# A two-helix minibinder against an Arsenicicoccus biotin ligase

The target is the biotin--[biotin carboxyl-carrier protein] ligase of Arsenicicoccus, an enzyme that attaches biotin to a carrier protein.

Target sequence: MTSALRPSRLTSVVTDAMSPWASVEVRDAVGSTNAELLADPRPWHVLTTDHQVAGRGRLARSWQTPAGMAVALSATVPVPPARTADVGWLPLLTGLAVRDALTALAGPGRAGDVVLKWPNDVLVRTDADRKVCGVLCELAPASSLAVLGMGINVHQGRAELPVETATSLALCGIDVGREEVVLAVLQALAHRHSQWASPSRMPTLVEDYRQACTTLGRRVAITLPTGAVQSGEAVRVDDAGRIVIRTLGRELTHAAGDVVHATLTG

The site on the target is largely nonpolar and rich in proline. It takes in the stretch from Val13 to Ala22, the neighbouring Pro43 and Trp44, a patch from Pro78 to Ala82, and Ser143, Ser144 and Pro199. The binder has 73 residues and presents two helices to this surface.

Starting design: MIEEIIKLLKKILKFLYELEAFVVKAYAIIYKNSSGDDKKKIDEAYEEYYKFNLKARRFVKKKLKEAKEEMEE

Predicted structure:
């Protein structure tokens, strides 16, 4: 029997007075953790599962993993009234929180190993920029709530990963349990959400993201829903979380929601 | 006695989270239907509410932990 998530190992995230989380629910299997939370969104509610049978990625893509191998987790958070124009930061801060958590779990001497690819991927630089985590953030209908979803590869070997460009914590020599990953991620997510929610702390969030984003300074190909491709150098992420690329002496700006792929080409 | 206090603290904590869900929805509506000058006042009021609710939740969580520890000896 694969080691199942144990709710008793996660109670500190709810009982810690400094934690904002209201509840952590563990289910053996669900279709999609995002879909479950969107059906009845409540702030600071977390759902994680041993098996996601209809996992979702961006733009109707699927995300699938064998039971017991990954962390499939969604968290509902408030969107303060003044931040409704800045929801493009939600996938970015979610990826940054995952990067923070995984860096802490990796231990001393590995601070630069975990990096971000705009807009929603977490990579391991020291494993050929392979993807260890994908992020999907969705707004709750008719409310100022958002569901922050993530899939983190923890225990998979090469045979259990769907593509050669993916990796797991185990393959990267980070030997941790899935509960440890959940706890670390929720702590980091609370921290990064609080920075985004606060105008005085937002600049620190933005700078930390820019330093972790391996996309910046590299050539990218942005694939749009029309099928058009715009290539250039990724020069910055703006205050709204949009990528700015320089091409033919011009700067072009793209929101994450308007992009099919952001492929590193250099 | 201690069991009843724990039950009450749990209810209060649940209420504070439910209140946040209500306030977030209500302020979104008010904010959308306001002018630029009023939007700043609404943001300030929301921030004051949020700081208060956070402080209250922390207090209740701390008291709930203390009460549960006392019961367990």
């Amino acid at each position: 029997m694969t080691s199942a998530l144990r709710p008793s190992r996660l109670t500190s995230v709810v009982t810690d007075a400094m934690s904002p989380w209201a509840s952590v629910e563990v289910r053996d299997a669900v279709g999609s953790t995002n879909a479950e939370l969107l059906a009845d969104p409540r702030p600071w509610h977390v759902l994680t599962t041993d098996h996601q049978v209809a996992g979702r990625g961006r733009l109707a893509r699927s995300w699938q993993t064998p039971a017991g191998m990954a962390v499939a987790l969604s968290a509902t958070v408030p969107v303060p009234p003044a931040r409704t124009a800045d929801v493009g930061w939600l996938p970015l801060l979610t990826g940054l929180a995952v990067r923070d958590a995984l860096t802490a779990l990796a231990g001393p001497g590995r601070a630069g190993d975990v990096v971000l690819k705009w807009p929603n991927d977490v990579l391991v630089r020291t494993d050929a920029d392979r993807k260890v985590c994908g992020v999907l953030c969705e707004l709750a209908p008719a409310s100022s709530l958002a569901v922050l979803g993530m899939g983190i590869n923890v225990h998979q070997g090469r045979a259990e990963l769907p593509v050669e460009t993916a990796t797991s914590l185990a393959l990267c020599g980070i030997d941790v349990g899935r509960e440890e990953v959940v706890l670390a991620v929720l702590q980091a997510l609370a921290h990064r959400h609080s920075q985004w929610a606060s105008p005085s702390r937002m600049p620190t969030l933005v700078e930390d993201y820019r330093q972790a984003c391996t996309t910046l300074g590299r050539r990218v190909a942005i694939t749009l829903p029309t099928g058009a491709v715009q290539s250039g150098e990724a020069v910055r992420v703006d205050d709204a979380g949009r990528i700015v690329i320089r091409t033919l002496g011009r700067e072009l700006t793209h929101a994450a929601g308007d992009v099919v792929h952001a492929t590193l080409t250099g | 006695m201690i069991e009843e206090i724990i039950k009450l603290l749990k209810k209060i904590l649940k209420f504070l989270y439910e209140l946040e869900a209500f306030v977030v929805k209500a302020y979104a509506i008010i904010y959308k239907n306001s002018s630029g000058d009023d939007k700043k006042k609404i943001d300030e009021a929301y921030e004051e509410y949020y700081k208060f609710n956070l402080k209250a939740r922390r207090f209740v969580k701390k008291k709930l932990k203390e009460a549960k520890e006392e019961m367990e000896e």

All structures and binding effects described here come from computation, and none has been measured. Each variant is built from the best design so far, called the reference, and is compared with it. Mutations always refer to the binder.

## Around the target's Pro81 and Trp44

The first variant is Y27I+D43F. The binder's Tyr27, in helix 1, grazes the target's Pro81, while Asp43, in helix 2, rests against the target's Ala82. This variant is predicted to bind less strongly than the starting design and is set aside. Ile27 settles against Pro81 and Phe43 keeps the Ala82 contact, but the binder's Tyr31 loses its own contact with Ala82. That loss may contribute, although the two mutations cannot be judged separately.

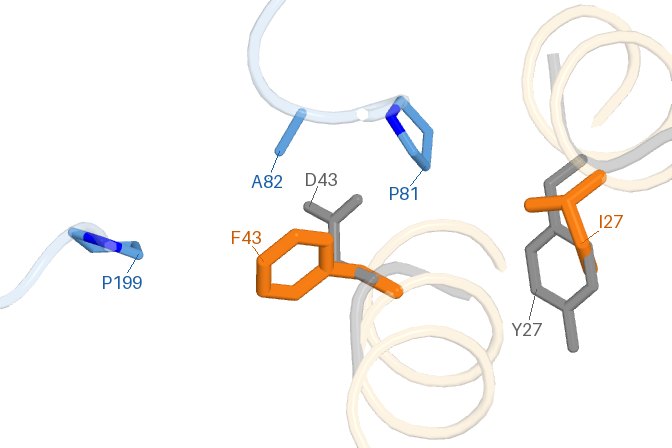
Y27I+D43F is shown beside the target's Pro81, Ala82 and Pro199, with old side chains in gray, new ones in orange and target residues in blue. Each close-up shows one of several predicted models, with close polar atoms joined by dashes; the text counts only contacts that most of the models share.

Y50E replaces a helix 2 tyrosine that only brushes the target's Trp44. Predicted binding improves, and this variant becomes the reference. Glu50 has no lasting contact with the target, so contacts do not explain the gain. Possibly a helix-favouring polar residue suits this position better than a large ring that finds little to cover.

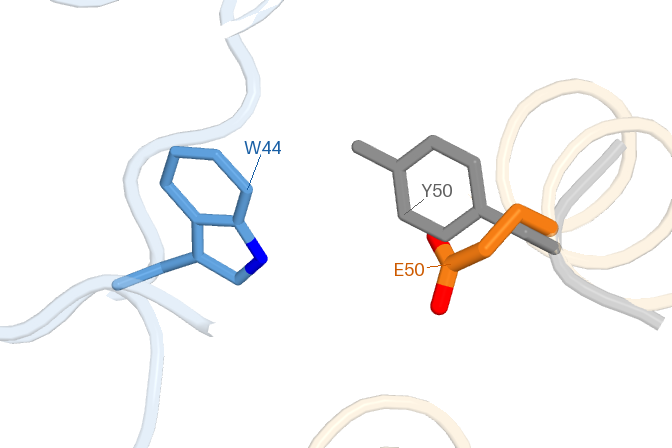
Y50E is shown with the target's Trp44.

Y46L alters a helix 2 tyrosine that lies against the target's Pro80 and Pro81. The binder with Y46L is predicted to fall far short of the reference, and the mutation is dropped. No reliable bound arrangement emerges. Aromatic rings stack well against proline, and a shorter, branched leucine may be a poor substitute for the shape and reach of tyrosine.

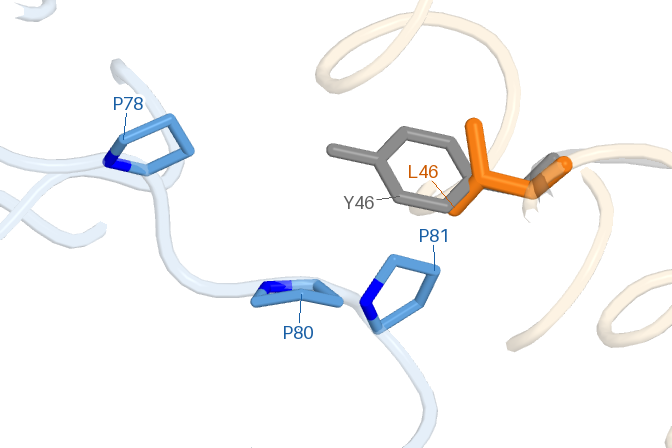
Y46L is shown with the target's Pro78, Pro80 and Pro81.

## The Pro20 loop and its surroundings

Y17F+V24E changes two residues in helix 1. Tyr17 hydrogen-bonds to the backbone of the target's Pro20 and Trp21 and contacts Pro20, Ala22 and Trp44, while Val24 sits against the target's Pro78 and Ser144. Carrying both mutations, the binder is expected to be much weaker than the reference, and neither is kept.

Phe17 still meets Ala22 and Trp44, but lacks the hydroxyl for the hydrogen bonds and loses Pro20. Glu24 gives up Pro78, makes a backbone hydrogen bond with Ser144 and touches Leu145. Elsewhere, the binder's Glu20, Lys25 and Tyr27 gain contacts, while Tyr31 loses Ala82. The missing hydroxyl and the charge introduced beside a proline are both plausible causes.

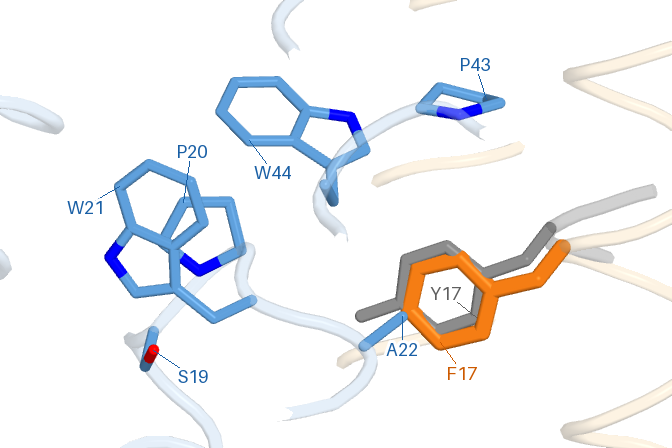
The Y17F mutation is shown with the target's Pro20, Trp21, Ala22 and Trp44.

R57Y replaces a helix 2 arginine in slight contact with the target's Pro20 and Trp44. The R57Y variant is predicted to bind far less strongly, and the reference stands. The model finds no convincing placement for the binder. Such light contacts hardly account for so large an effect, but a rigid ring may crowd a space that a flexible, positively charged chain can occupy.

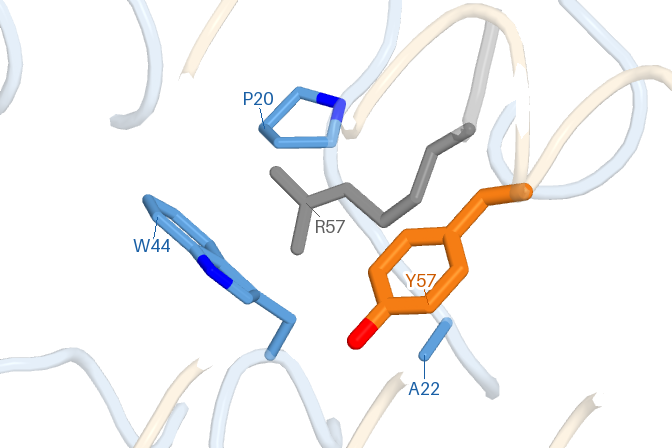
R57Y is shown with the target's Pro20, Ala22 and Trp44.

Y46F+K62E combines two helix 2 mutations, at the tyrosine on the target's Pro80 and Pro81 and at a lysine that skims the target's Ala17. Here predicted binding deteriorates sharply, and the pair is discarded. Phe46 retains both prolines and Glu62 rests against Ala17, so the contacts offer no explanation. The tyrosine hydroxyl may matter, or the charge reversal at position 62 may be unfavourable.

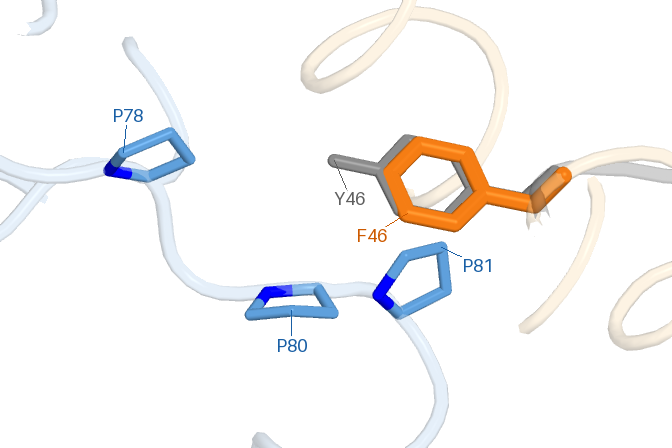
The Y46F mutation is shown with the target's Pro78, Pro80 and Pro81.

K61V changes a helix 2 lysine that hydrogen-bonds to the backbone of the target's Val14, Ser19 and Trp21 and lies alongside Ala17. The binder with K61V is expected to underperform the reference by a wide margin and is not retained. Its position on the target becomes uncertain. A lysine amino group can donate hydrogen bonds to several backbone carbonyls at once, whereas valine has neither the reach nor the donor, which probably explains the loss.

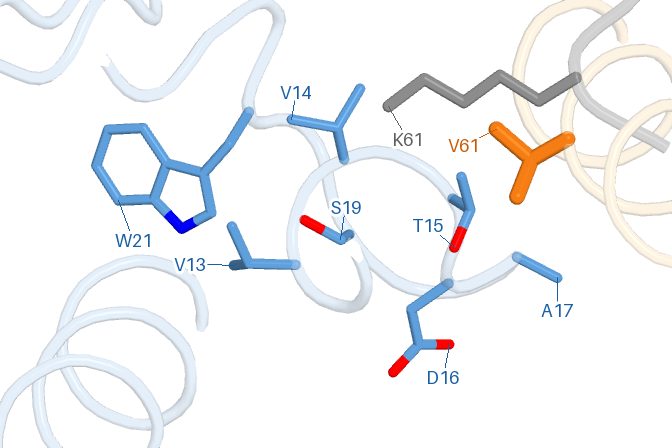
K61V is shown with the target's Val14, Ala17, Ser19 and Trp21.

R57Y+R58D replaces adjacent arginines, the first at the edge of the target's Pro20 and Trp44 and the second against its Met18. With this pair, the binder is modelled as far weaker than the reference, which stays in place. Again no dependable complex is found. Aspartate is short and would cover methionine poorly, but R57Y alone already produces a large predicted loss, so the effect of R58D remains unknown.

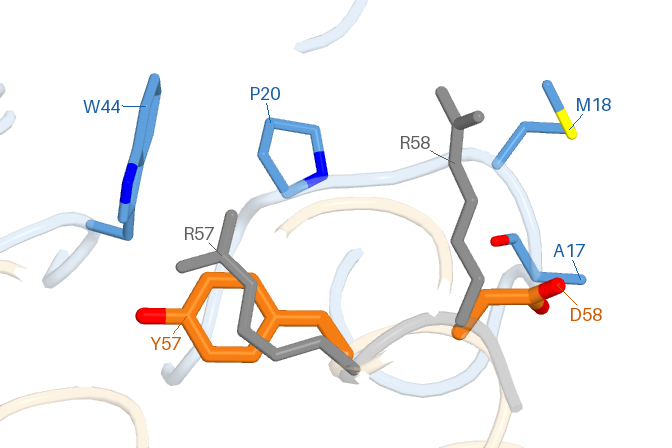
R57Y+R58D is shown with the target's Ala17, Met18, Pro20 and Trp44.

K62I returns to the lysine at the fringe of the target's Ala17. The K62I variant is predicted to bind about as strongly as the reference and is not adopted. Ile62 makes fuller contact with Ala17, and the binder's Tyr17 gains contact with the target's Trp21, to no evident benefit. A positive charge therefore seems unnecessary at position 62, although this does not show that the earlier glutamate is harmless.

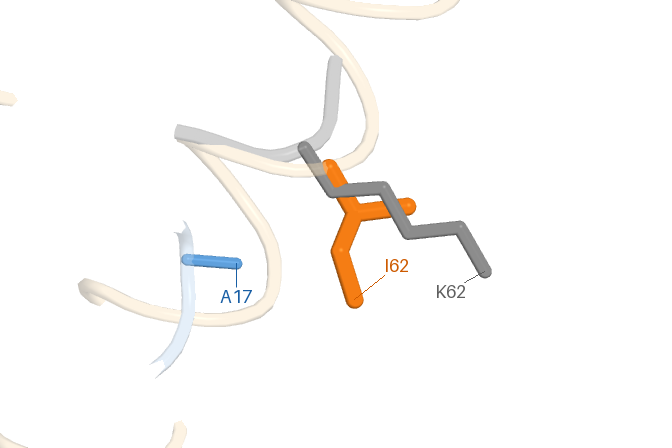
K62I is shown with the target's Ala17.

## The proline patch and the Pro43–Trp44 surface

D43W+R57K alters two helix 2 residues. In the current reference, Asp43 only lightly touches the target's Pro81 and Ala82, and Arg57 does the same at Pro20 and Trp44. Predicted binding improves, and the variant becomes the new reference, with Y50E carried along.

Trp43 spreads across the target's Pro80, Pro81, Ala82 and Pro199, while Lys57 keeps the light contacts and positive charge of arginine. The broad indole ring suits this nonpolar patch and is the likelier source of the gain, though neither mutation is tested alone. The earlier Phe43, in a different background, makes firm contact only with Ala82, so ring size may matter.

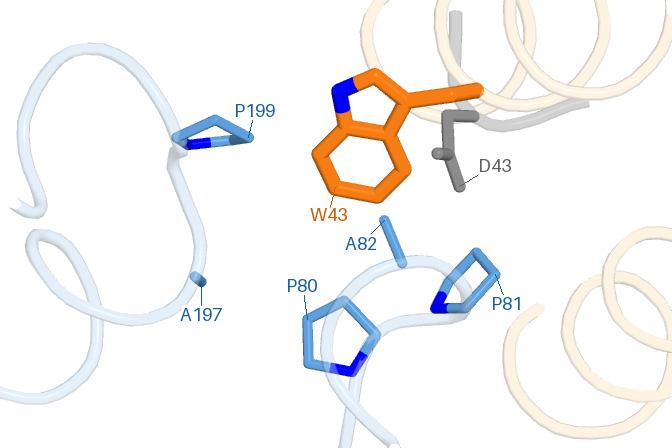
The D43W mutation is shown with the target's Pro80, Pro81, Ala82 and Pro199.

A21V+Y31H acts on helix 1, where Ala21 sits against the target's Pro43 and Tyr31 covers its Pro81 and Ala82. The binder with these mutations is predicted to lag far behind the reference, and both are dropped. Val21 still touches Pro43, while His31 keeps Pro81 but loses Ala82. The smaller, more polar histidine may cover the patch less well, or the branched valine may fit poorly in a space suited to alanine.

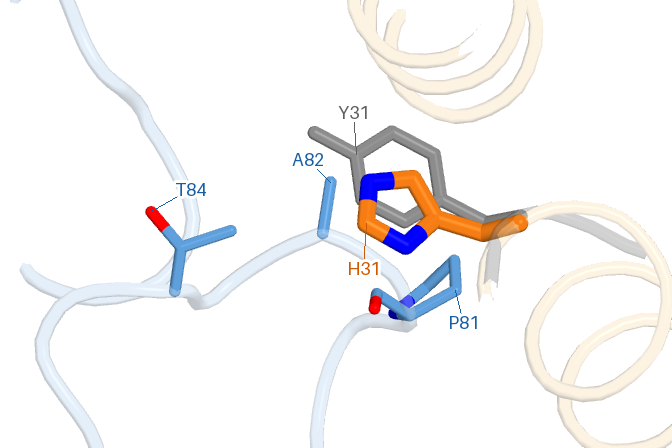
The Y31H mutation is shown with the target's Pro81, Ala82 and Thr84.

Y17W+K57I changes two residues facing the same part of the target. Tyr17 hydrogen-bonds to the Pro20 backbone and contacts Pro20, Ala22 and Trp44, while Lys57 grazes Pro20 and Trp44. Carrying this pair, the binder is expected to be much weaker than the reference, and the variant is abandoned. No trustworthy binding mode is found. Tryptophan adds bulk and removes the hydroxyl, and isoleucine removes a flexible positive chain. Either could be responsible, in keeping with the earlier variants at both positions.

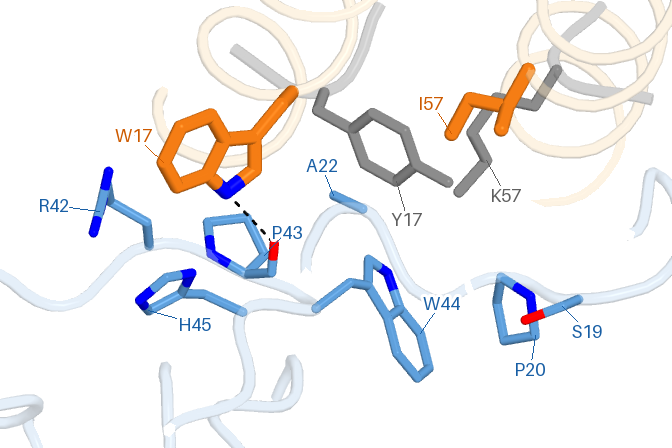
Y17W+K57I is shown with the target's Pro20, Ala22, Pro43 and Trp44.

## Along the two helices

K41I replaces a helix 2 lysine that has no persistent contact with the target. The K41I variant is predicted to bind about as well as the reference, which is retained. Ile41 is likewise out of contact, so its nonpolar surface presumably has nothing on the target to cover.

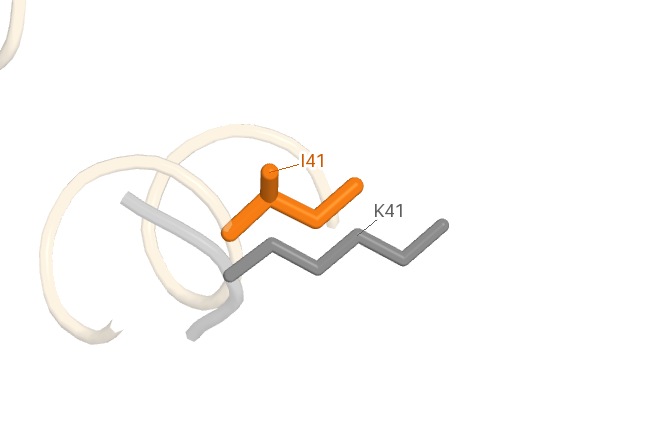
K41I is shown with no target residue near enough to be drawn.

V24T+E47K alters the helix 1 valine against the target's Pro78 and Ser144, together with a helix 2 glutamate that brushes the target's Pro199. Predicted binding holds steady, and the reference is unchanged. Thr24 makes only faint contact with Pro78, Val79 and Ser144, and Lys47 has no regular partner. Threonine resembles valine in size and branching, which may be why it is tolerated, unless the two mutations offset each other.

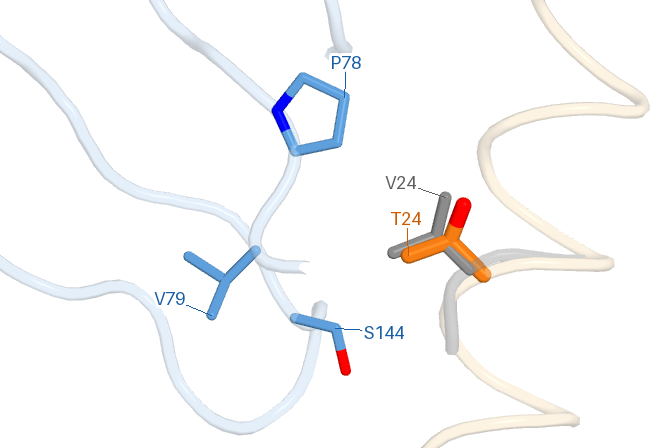
The V24T mutation is shown with the target's Pro78, Val79 and Ser144.

K11E reverses the charge of a helix 1 residue that makes no sustained contact with the target. The binder with K11E is expected to match the reference, and the mutation is not carried forward. Glu11 also stays clear of the target, which probably explains the indifference to charge.

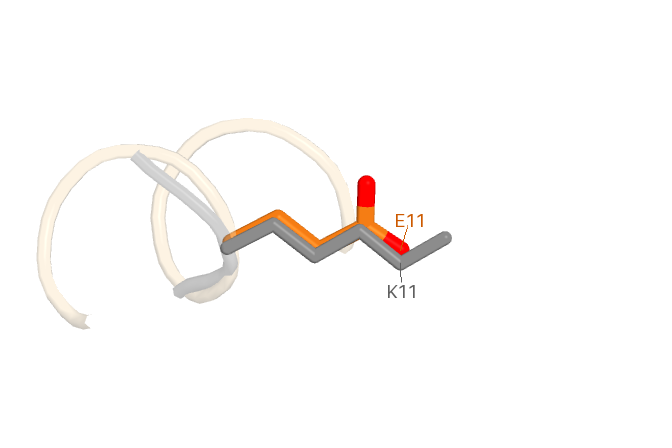
K11E is shown with no target residue within drawing range.

## The interface as a whole

The best design carries D43W+Y50E+R57K. It is predicted to bind far better than the starting design, and its interface is modelled with confidence.

Final design: MIEEIIKLLKKILKFLYELEAFVVKAYAIIYKNSSGDDKKKIWEAYEEYEKFNLKAKRFVKKKLKEAKEEMEE

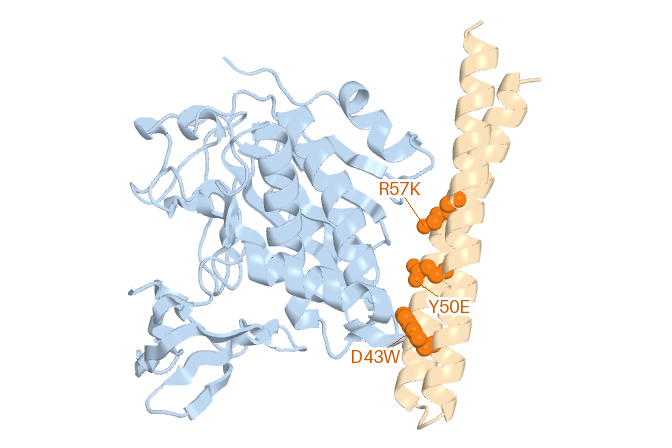
The whole final complex is shown with the target in pale blue, the binder in pale orange and the side chains of D43W+Y50E+R57K as orange spheres.

The predictions favour aromatic cover over the target's Pro80, Pro81 and Ala82, supplied by the binder's Tyr27, Tyr31, Trp43 and Tyr46, with the tryptophan extending to Pro199. At the other end, they favour hydrogen-bond donors that reach the target's backbone: Lys61 for Val14, Ser19 and Trp21, and probably Tyr17 for Pro20. In between, the preferred design keeps the compact Ala21 and Val24 against the target's Pro43 and Pro78, with threonine apparently acceptable at position 24. Its Glu20 hydrogen-bonds to the target's Trp44 and its Arg58 lies on Met18, although no variant isolates the contribution of either.

Despite few contacts, position 50 does better in the models with glutamate than with tyrosine, and position 57 appears to need a flexible, positive side chain. The clearest substitutions to avoid are leucine at 46, tyrosine at 57 and valine at 61. Replacing Tyr17 or Tyr31 also looks risky, on evidence from paired mutations only. Isoleucine at 41 or 62 and glutamate at 11 bring no predicted advantage.